# Editing a nanobody against a DUF4440 domain protein

The nanobody covers a mixed surface on a DUF4440 domain-containing protein from Bacteria candidate phyla, where helices, strands and loops present hydrophobic side chains among charged ones. Every structure and outcome here is a model's prediction, plausible but untested by experiment.

Target: MKDEKWGEVLDRILTNFKVLSREQTKEGVSDIETLIFEAPIGKIKMVRTVKPVVLDKKIIGAHRRGKSAAQYEYIYSPDEKSSTLAVYREVGGEWEAVDADNLIK

Starting nanobody: EVQLQESGGGLVQAGGSLRLSCAASGSTFRTEDLGWYRQAPGKQREVVAVINPKGRTNYVDSVKGRFTISRDNAKNTVYLQMNSLKPEDTAVYYCNVLGLFYLSDDEWGKGTLVTVSS

Backbone model:
């Protein structure tokens, strides 16, 4: 899900539902946004992950701003990103996955 | 695409019971989270019960303990058993795939009317 579409979905959630938490974290090269909100059917958790596209695996010579050569194992695109959205609803105290496309039409 | 047809509504006295059925056509019934929704006069359509493909269910607070959603995958049918009916349960009931936003009227069937009298 691209940034523009995600922003649209996020605005609709903020307008229609009570947001319980919204966190942004980084795991390696991935940026992760986790949103938990209340819907009439119970709590919903959305996890959006954005990471650079992997181009190759090389040592030094990769375009990596701000990192030492010894720290990389992969060559990442400097401008291409990939993103995923995982959606869960709380059922019986546990997070159960739901089809994101149907849920956020 | 899943096509859904509701049936089983009617007039019932408060405290009574009804069982609604939703017949699905198309190939994706078994993989979808499915819900029952209702729309009372002058109100927005709201979800009341949800069932996932594994048979796990959720209910809004106003129907917990009174309504039971179930699915029969062999018949491609989802049911809503409504017990201890109250006048505020009066509405047109619809089934559909689970969604957060109720954006298009053309994705809904005709529904089935439930009227609960005192």
């Amino acid at each position: 899900m691209k940034d523009e579409k995600w922003g649209e979905v996020l605005d609709r959630i903020l307008t229609n539902f009570k947001v319980l938490s919204r966190e942004q974290t980084k795991e390696g090269v991935s940026d992760i946004e986790t949103l938990i909100f209340e819907a009439p059917i119970g709590k919903i958790k959305m996890v959006r992950t954005v990471k650079p596209v992997v181009l190759d695996k090389k040592i030094i010579g990769a375009h990596r701003r701000g990192k030492s050569a010894a720290q990389y194992e992969y060559i990442y695109s400097p401008d291409e990103k990939s993103s995923t959205l995982a959606v869960y609803r709380e059922v019986g105290g546990e997070w159960e996955a739901v089809d994101a496309d149907n849920l956020i039409k | 695409e899943v096509q859904l047809q509701e049936s089983g509504g009617g007039l019932v006295q408060a405290g009574g019971s009804l069982r609604l059925s939703c017949a699905a056509s198309g190939s994706t019934f078994r993989t979808e989270d499915l819900g029952w929704y209702r729309q009372a006069p002058g109100k927005q359509r709201e979800v009341v019960a949800v069932i996932n493909p594994k048979g796990r269910t959720n209910y809004v607070d106003s129907v917990k303990g009174r309504f039971t959603i179930s699915r029969d995958n062999a018949k491609n049918t989802v049911y809503l058993q409504m017990n201890s009916l109250k006048p505020e349960d009066t509405a047109v009931y619809y089934c559909n795939v689970l969604g957060l936003f109720y954006l298009s009227d053309d994705e809904w069937g005709k529904g089935t009317l439930v009227t609960v009298s005192s």

Numbering is sequential along each chain rather than an antibody scheme, and "position" always refers to the binder. Each trial edits the template, the best design so far.

## 1. Positions 52 and 98

CDR2's N52 grazes target R89 and E96, while CDR3's L98 rests on target L103. What follows from N to T at position 52 with L to R at position 98?

The pair is predicted to be very harmful. No reliable pose emerges, and either edit could be responsible.

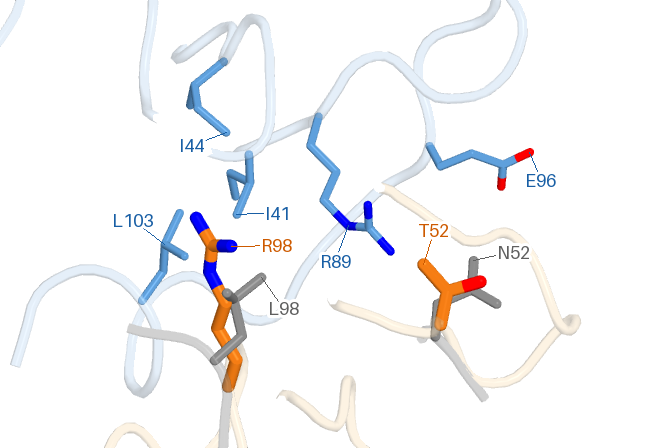
N52T and L98R, laid onto the earlier pose near target R89, E96 and L103, with old side chains gray, new ones orange and target residues blue. Dashes in these pictures mark polar contacts in a single prediction; the description keeps to bonds found in a majority of the models.

## 2. Position 32

CDR1's E32 hydrogen-bonds to target N102 and lies near target D99. How does E to K at position 32 fare?

It is predicted to be helpful and enters the template. K32 packs against N102 and forms a salt bridge with D99, probably replacing repulsion with attraction.

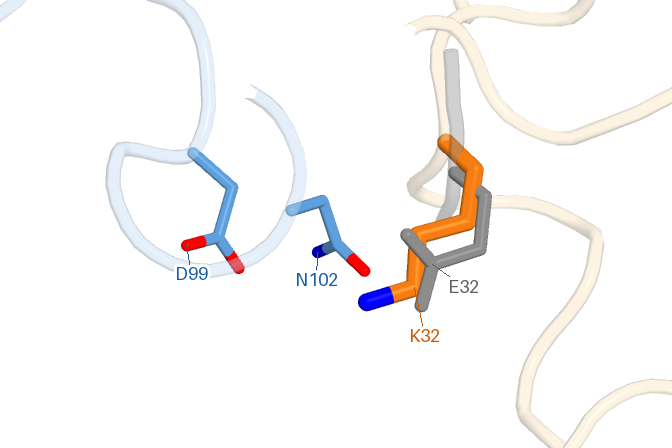
E32K beside target D99 and N102.

## 3. Positions 33 and 99

CDR1's D33 forms a salt bridge with target R89, and CDR3's G99 brushes target N102 and L103. What about D to E at position 33 with G to F at position 99?

Together they are predicted to be harmful. E33 keeps the bridge and F99 reaches target K105, but binder K54 loses its bridge to target E96. The added bulk may shift the binder.

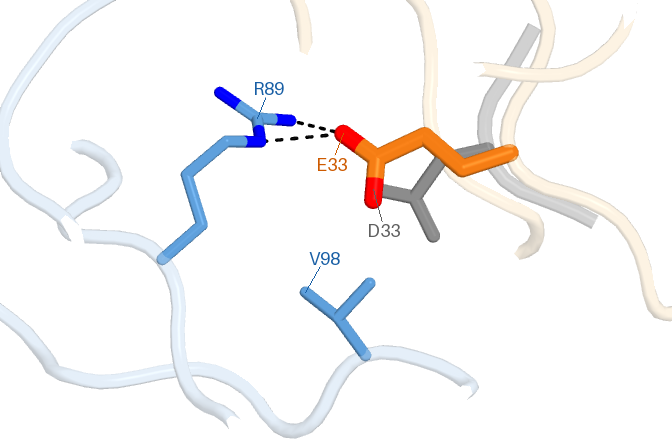
D33E beside target R89 and V98.

## 4. Position 58

CDR2's N58 hydrogen-bonds to target R89. What does N to I at position 58 do?

The predicted harm is large. I58 packs against target R89 and V91 but cannot hydrogen-bond, and binder R56 loses its bond to V91's backbone. A polar group here may anchor CDR2.

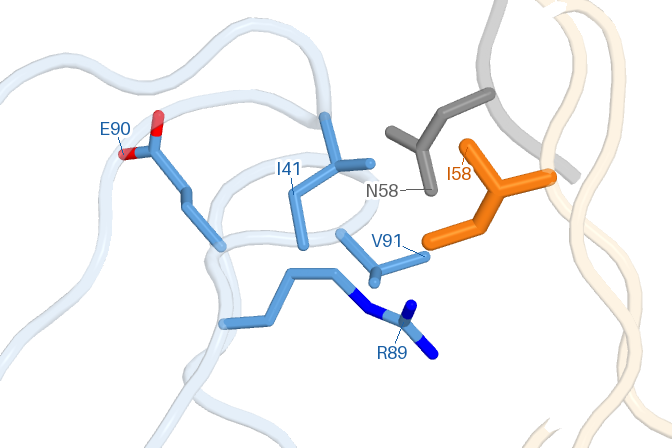
N58I beside target R89 and V91.

## 5. Positions 33 and 57

Binder D33 pairs with target R89, while CDR2's T57 hardly meets target V91. How do D to E at position 33 and T to K at position 57 fare?

They are predicted to be very harmful. E33 retains its bridge, K57 finds no stable partner, and binder K32 and K54 lose their bridges. Neither edit can be singled out.

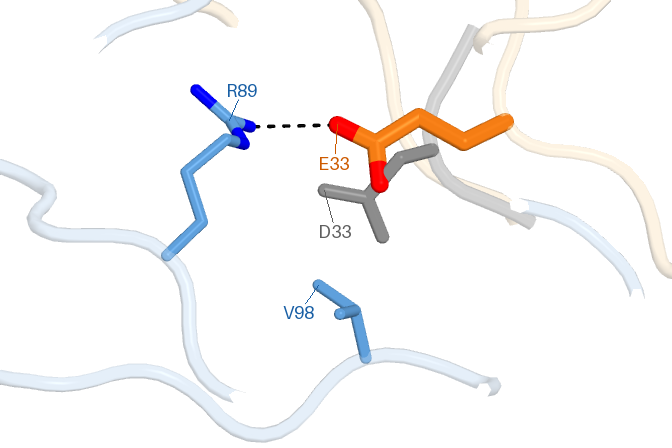
D33E near target R89 and V98.

## 6. Positions 33 and 56

CDR2's R56 packs on target V91, bonds to its backbone and bridges to target E94 and E96. What happens with R to Y at position 56 plus D to S at position 33, the partner of target R89?

This combination is predicted to be strongly harmful. Y56 keeps only the packing, and S33 makes no lasting contact. Losing charge pairs at both sites is a likely cause.

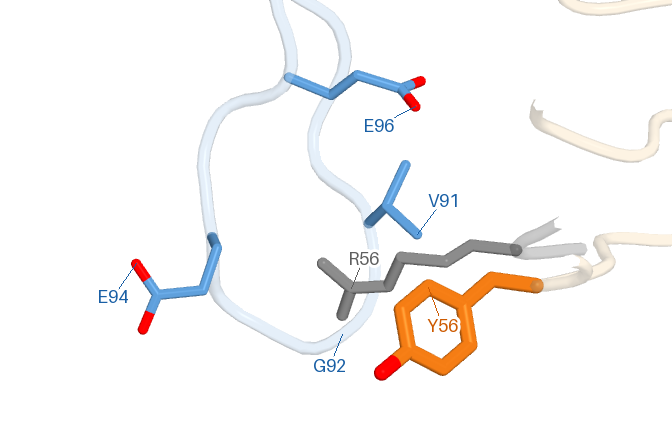
R56Y beside target V91, E94 and E96.

## 7. Positions 52 and 98

Binder N52 skims target R89 and E96, and binder L98 contacts target L103. What comes of N to E at position 52 with L to F at position 98?

The prediction is severe harm, with no dependable pose. Both replacements are larger, so either might crowd the interface.

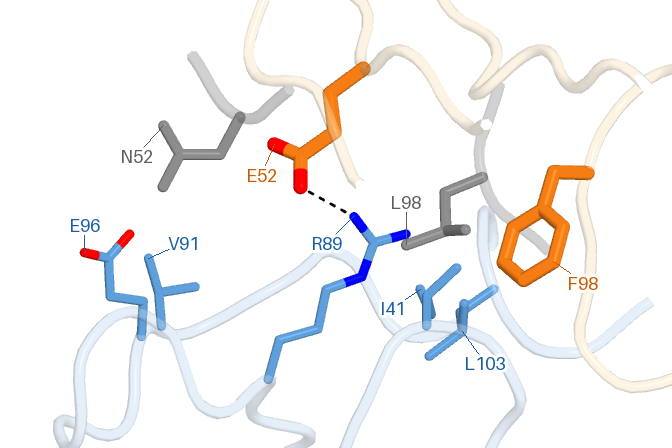
N52E and L98F near target R89, E96 and L103.

## 8. Position 52

How does N to F at position 52 fare alone, given asparagine's light contact with target R89 and E96?

It is predicted to be very harmful, leaving the pose uncertain. An aromatic ring may be too bulky beside these charged residues.

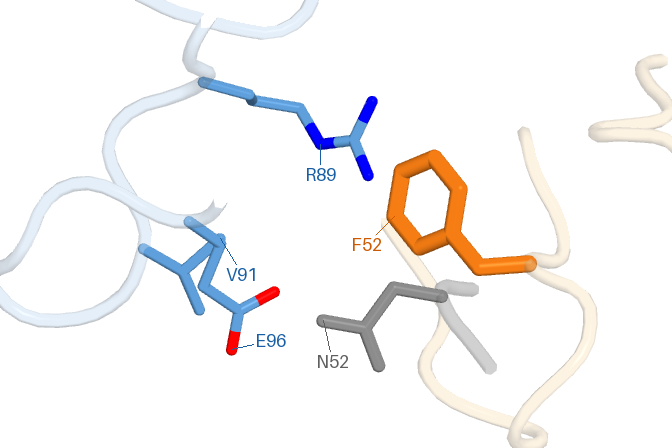
N52F near target R89, V91 and E96.

## 9. Position 52

What about N to I at position 52, at the same edge of target R89 and E96?

This too is predicted to be very harmful, and no convincing complex forms. Isoleucine is nonpolar and branches near the backbone, either of which could matter.

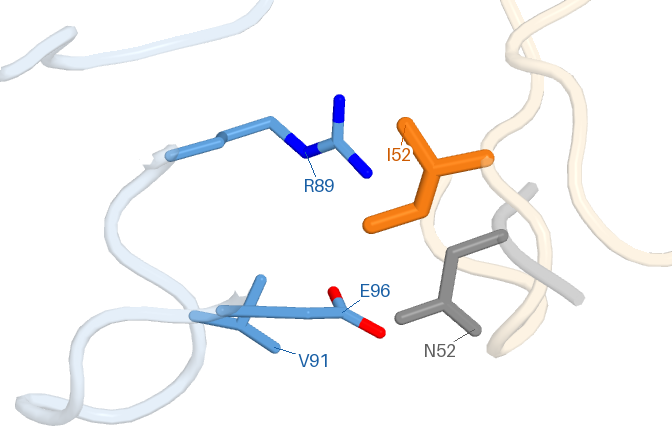
N52I near target R89, V91 and E96.

## 10. Position 98

Binder L98 lies against target L103. What is the effect of L to D at position 98?

Substantial harm is predicted, with no trustworthy pose. Placing a charge against a hydrophobic side chain is probably costly.

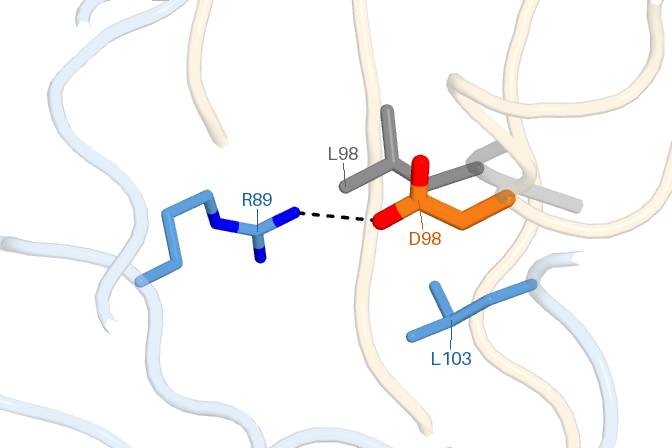
L98D near target R89 and L103.

## 11. Positions 58 and 99

Binder N58 bonds to target R89, and binder G99 scarcely reaches target N102 and L103. What follows from N to T at position 58 with G to R at position 99?

The pair is predicted to be helpful, and both join the template. T58 keeps the hydrogen bond and adds packing on target I41, while R99 only brushes target N102, L103 and K105. Threonine's mix of hydroxyl and methyl may suit the site, though the credit cannot be divided.

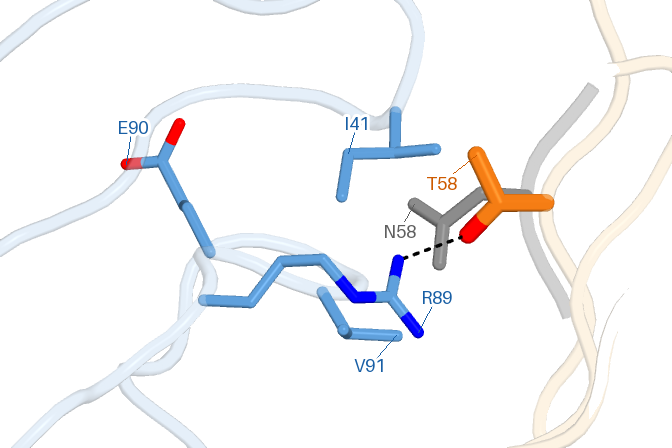
N58T beside target I41 and R89.

## 12. Position 52

Binder N52 still grazes target R89 and E96. What does N to S at position 52 do?

It is predicted to be harmless, with no real gain, so the template keeps asparagine. S52 makes the same faint contacts, suggesting that a small polar residue fits.

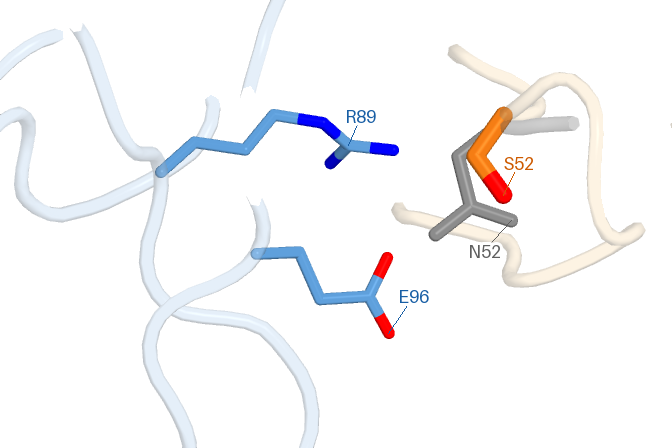
S52 replacing asparagine beside target R89 and E96.

## 13. Positions 58 and 97

Binder T58 touches target I41 and bonds to target R89, while CDR3's V97 packs on target N102. How do T to I at position 58 and V to E at position 97 fare?

They are predicted to be very harmful. E97 gains a hydrogen bond to N102, but I58 loses the one to R89. That loss echoes trial 4, although E97 may contribute.

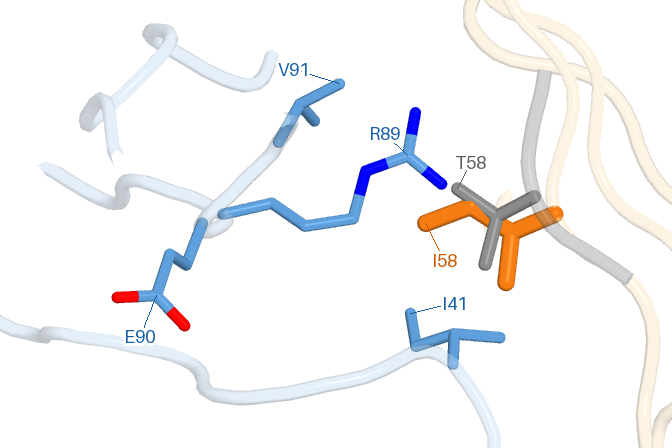
T58I beside target I41 and R89.

## 14. Position 100

CDR3's L100 packs against target F17, F37 and L103, sharing a backbone hydrogen bond with the last. What about L to M at position 100?

The edit is predicted to be harmless but no better, and leucine stays. M100 keeps those contacts and adds target I13, M46 and I104. Losses elsewhere, including binder contacts with target I41, may offset this.

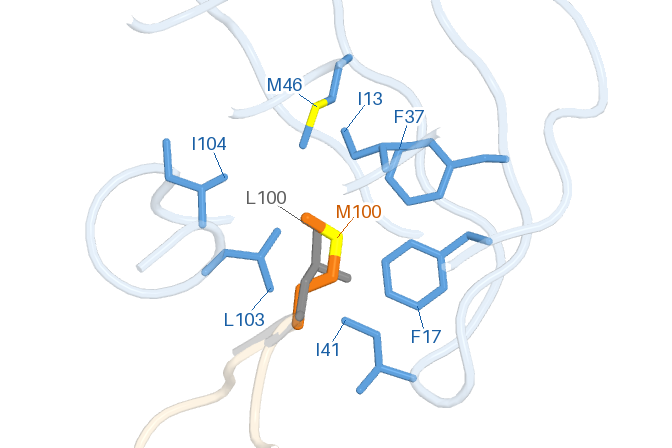
L100M among target I13, F17, F37, M46 and L103.

## 15. Position 52

What results from N to V at position 52, where asparagine skims target R89 and E96?

It is predicted to be markedly harmful. V52 holds no contact, and binder K32 and D33 lose their salt bridges. Like threonine and isoleucine, valine branches near the backbone, which may distort CDR2.

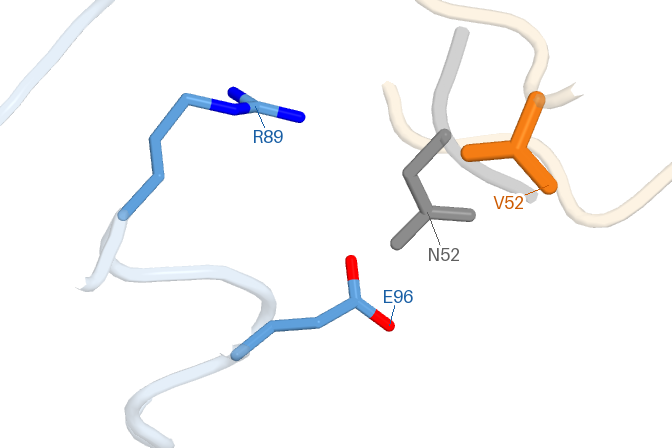
N52V near target R89 and E96.

## 16. Position 103

The binder's own L103, in CDR3, has no stable target contact in the template. How does L to D at position 103 fare?

This edit is predicted to be helpful and is carried forward. D103 forms a salt bridge with target R12, apparently putting an idle position to use, even though binder K32 and D33 lose their bridges.

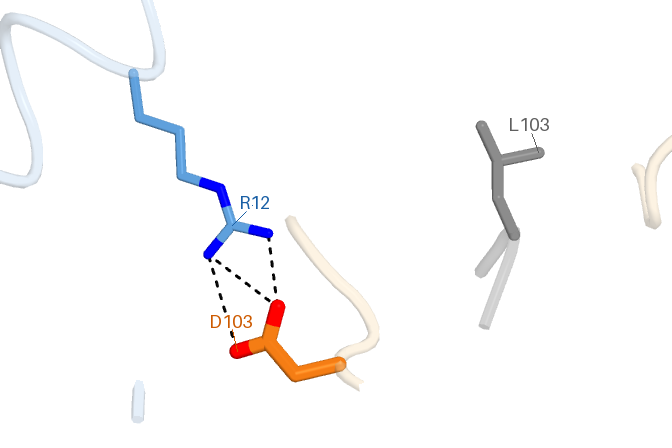
L103D beside target R12, with the old binder laid onto the new pose.

## 17. Positions 99 and 101

Binder R99 now bonds to target N102's backbone and packs on target K105, while CDR3's F101 covers target R12, I13, N16 and F17. What comes of R to N at position 99 with F to L at position 101?

Considerable harm is predicted. N99 loses both interactions, and L101 trades target I13 for I104. The smaller side chains probably loosen CDR3's hold.

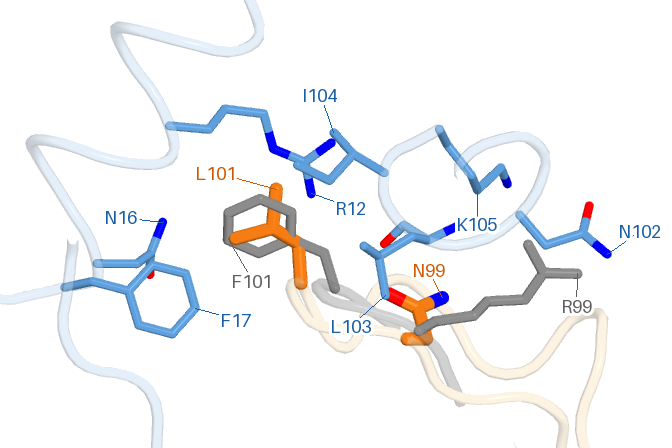
R99N and F101L near target R12, F17, N102 and K105.

## 18. Position 101

What does F to L at position 101 do alone, where the ring covers target R12, I13, N16 and F17?

It is predicted to be harmful, though less so than the preceding pair. Both L101 and binder L100 lose target I13, suggesting that the ring fills this patch better.

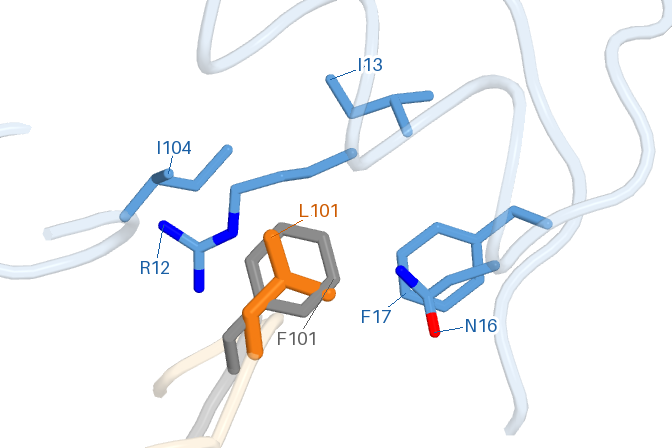
F101L beside target R12, I13, N16 and F17.

## The best design and what the target wants

The best design comes from trial 16 and carries E32K, N58T, G99R and L103D. It is predicted to be much better than the start, with a confidently modelled interface.

Final nanobody: EVQLQESGGGLVQAGGSLRLSCAASGSTFRTKDLGWYRQAPGKQREVVAVINPKGRTTYVDSVKGRFTISRDNAKNTVYLQMNSLKPEDTAVYYCNVLRLFYDSDDEWGKGTLVTVSS

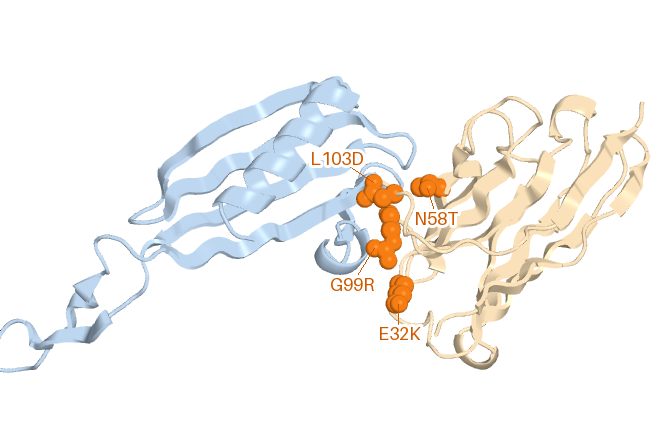
The final complex, with the target pale blue, the binder pale orange and changed side chains as orange spheres.

The predictions favor a hydrophobic CDR3 core: leucine at position 98 against target I41 and L103, leucine or methionine at 100 against target F17 and F37, and phenylalanine at 101 over target I13. Around it, they favor aspartate at 103 facing target R12 and possibly arginine at 99, while binder D105 and D106 pair with target K105. Lysine is preferred to glutamate at 32, although its bridge does not persist.

In CDR2, the modelled interface uses binder K54 and R56 against the target's acidic E94 and E96 patch. The predictions favor a hydrogen-bonding residue at position 58 for target R89, and asparagine or serine at 52. They argue against bulky or hydrophobic residues at 52, isoleucine at 58, aspartate at 98 and leucine at 101.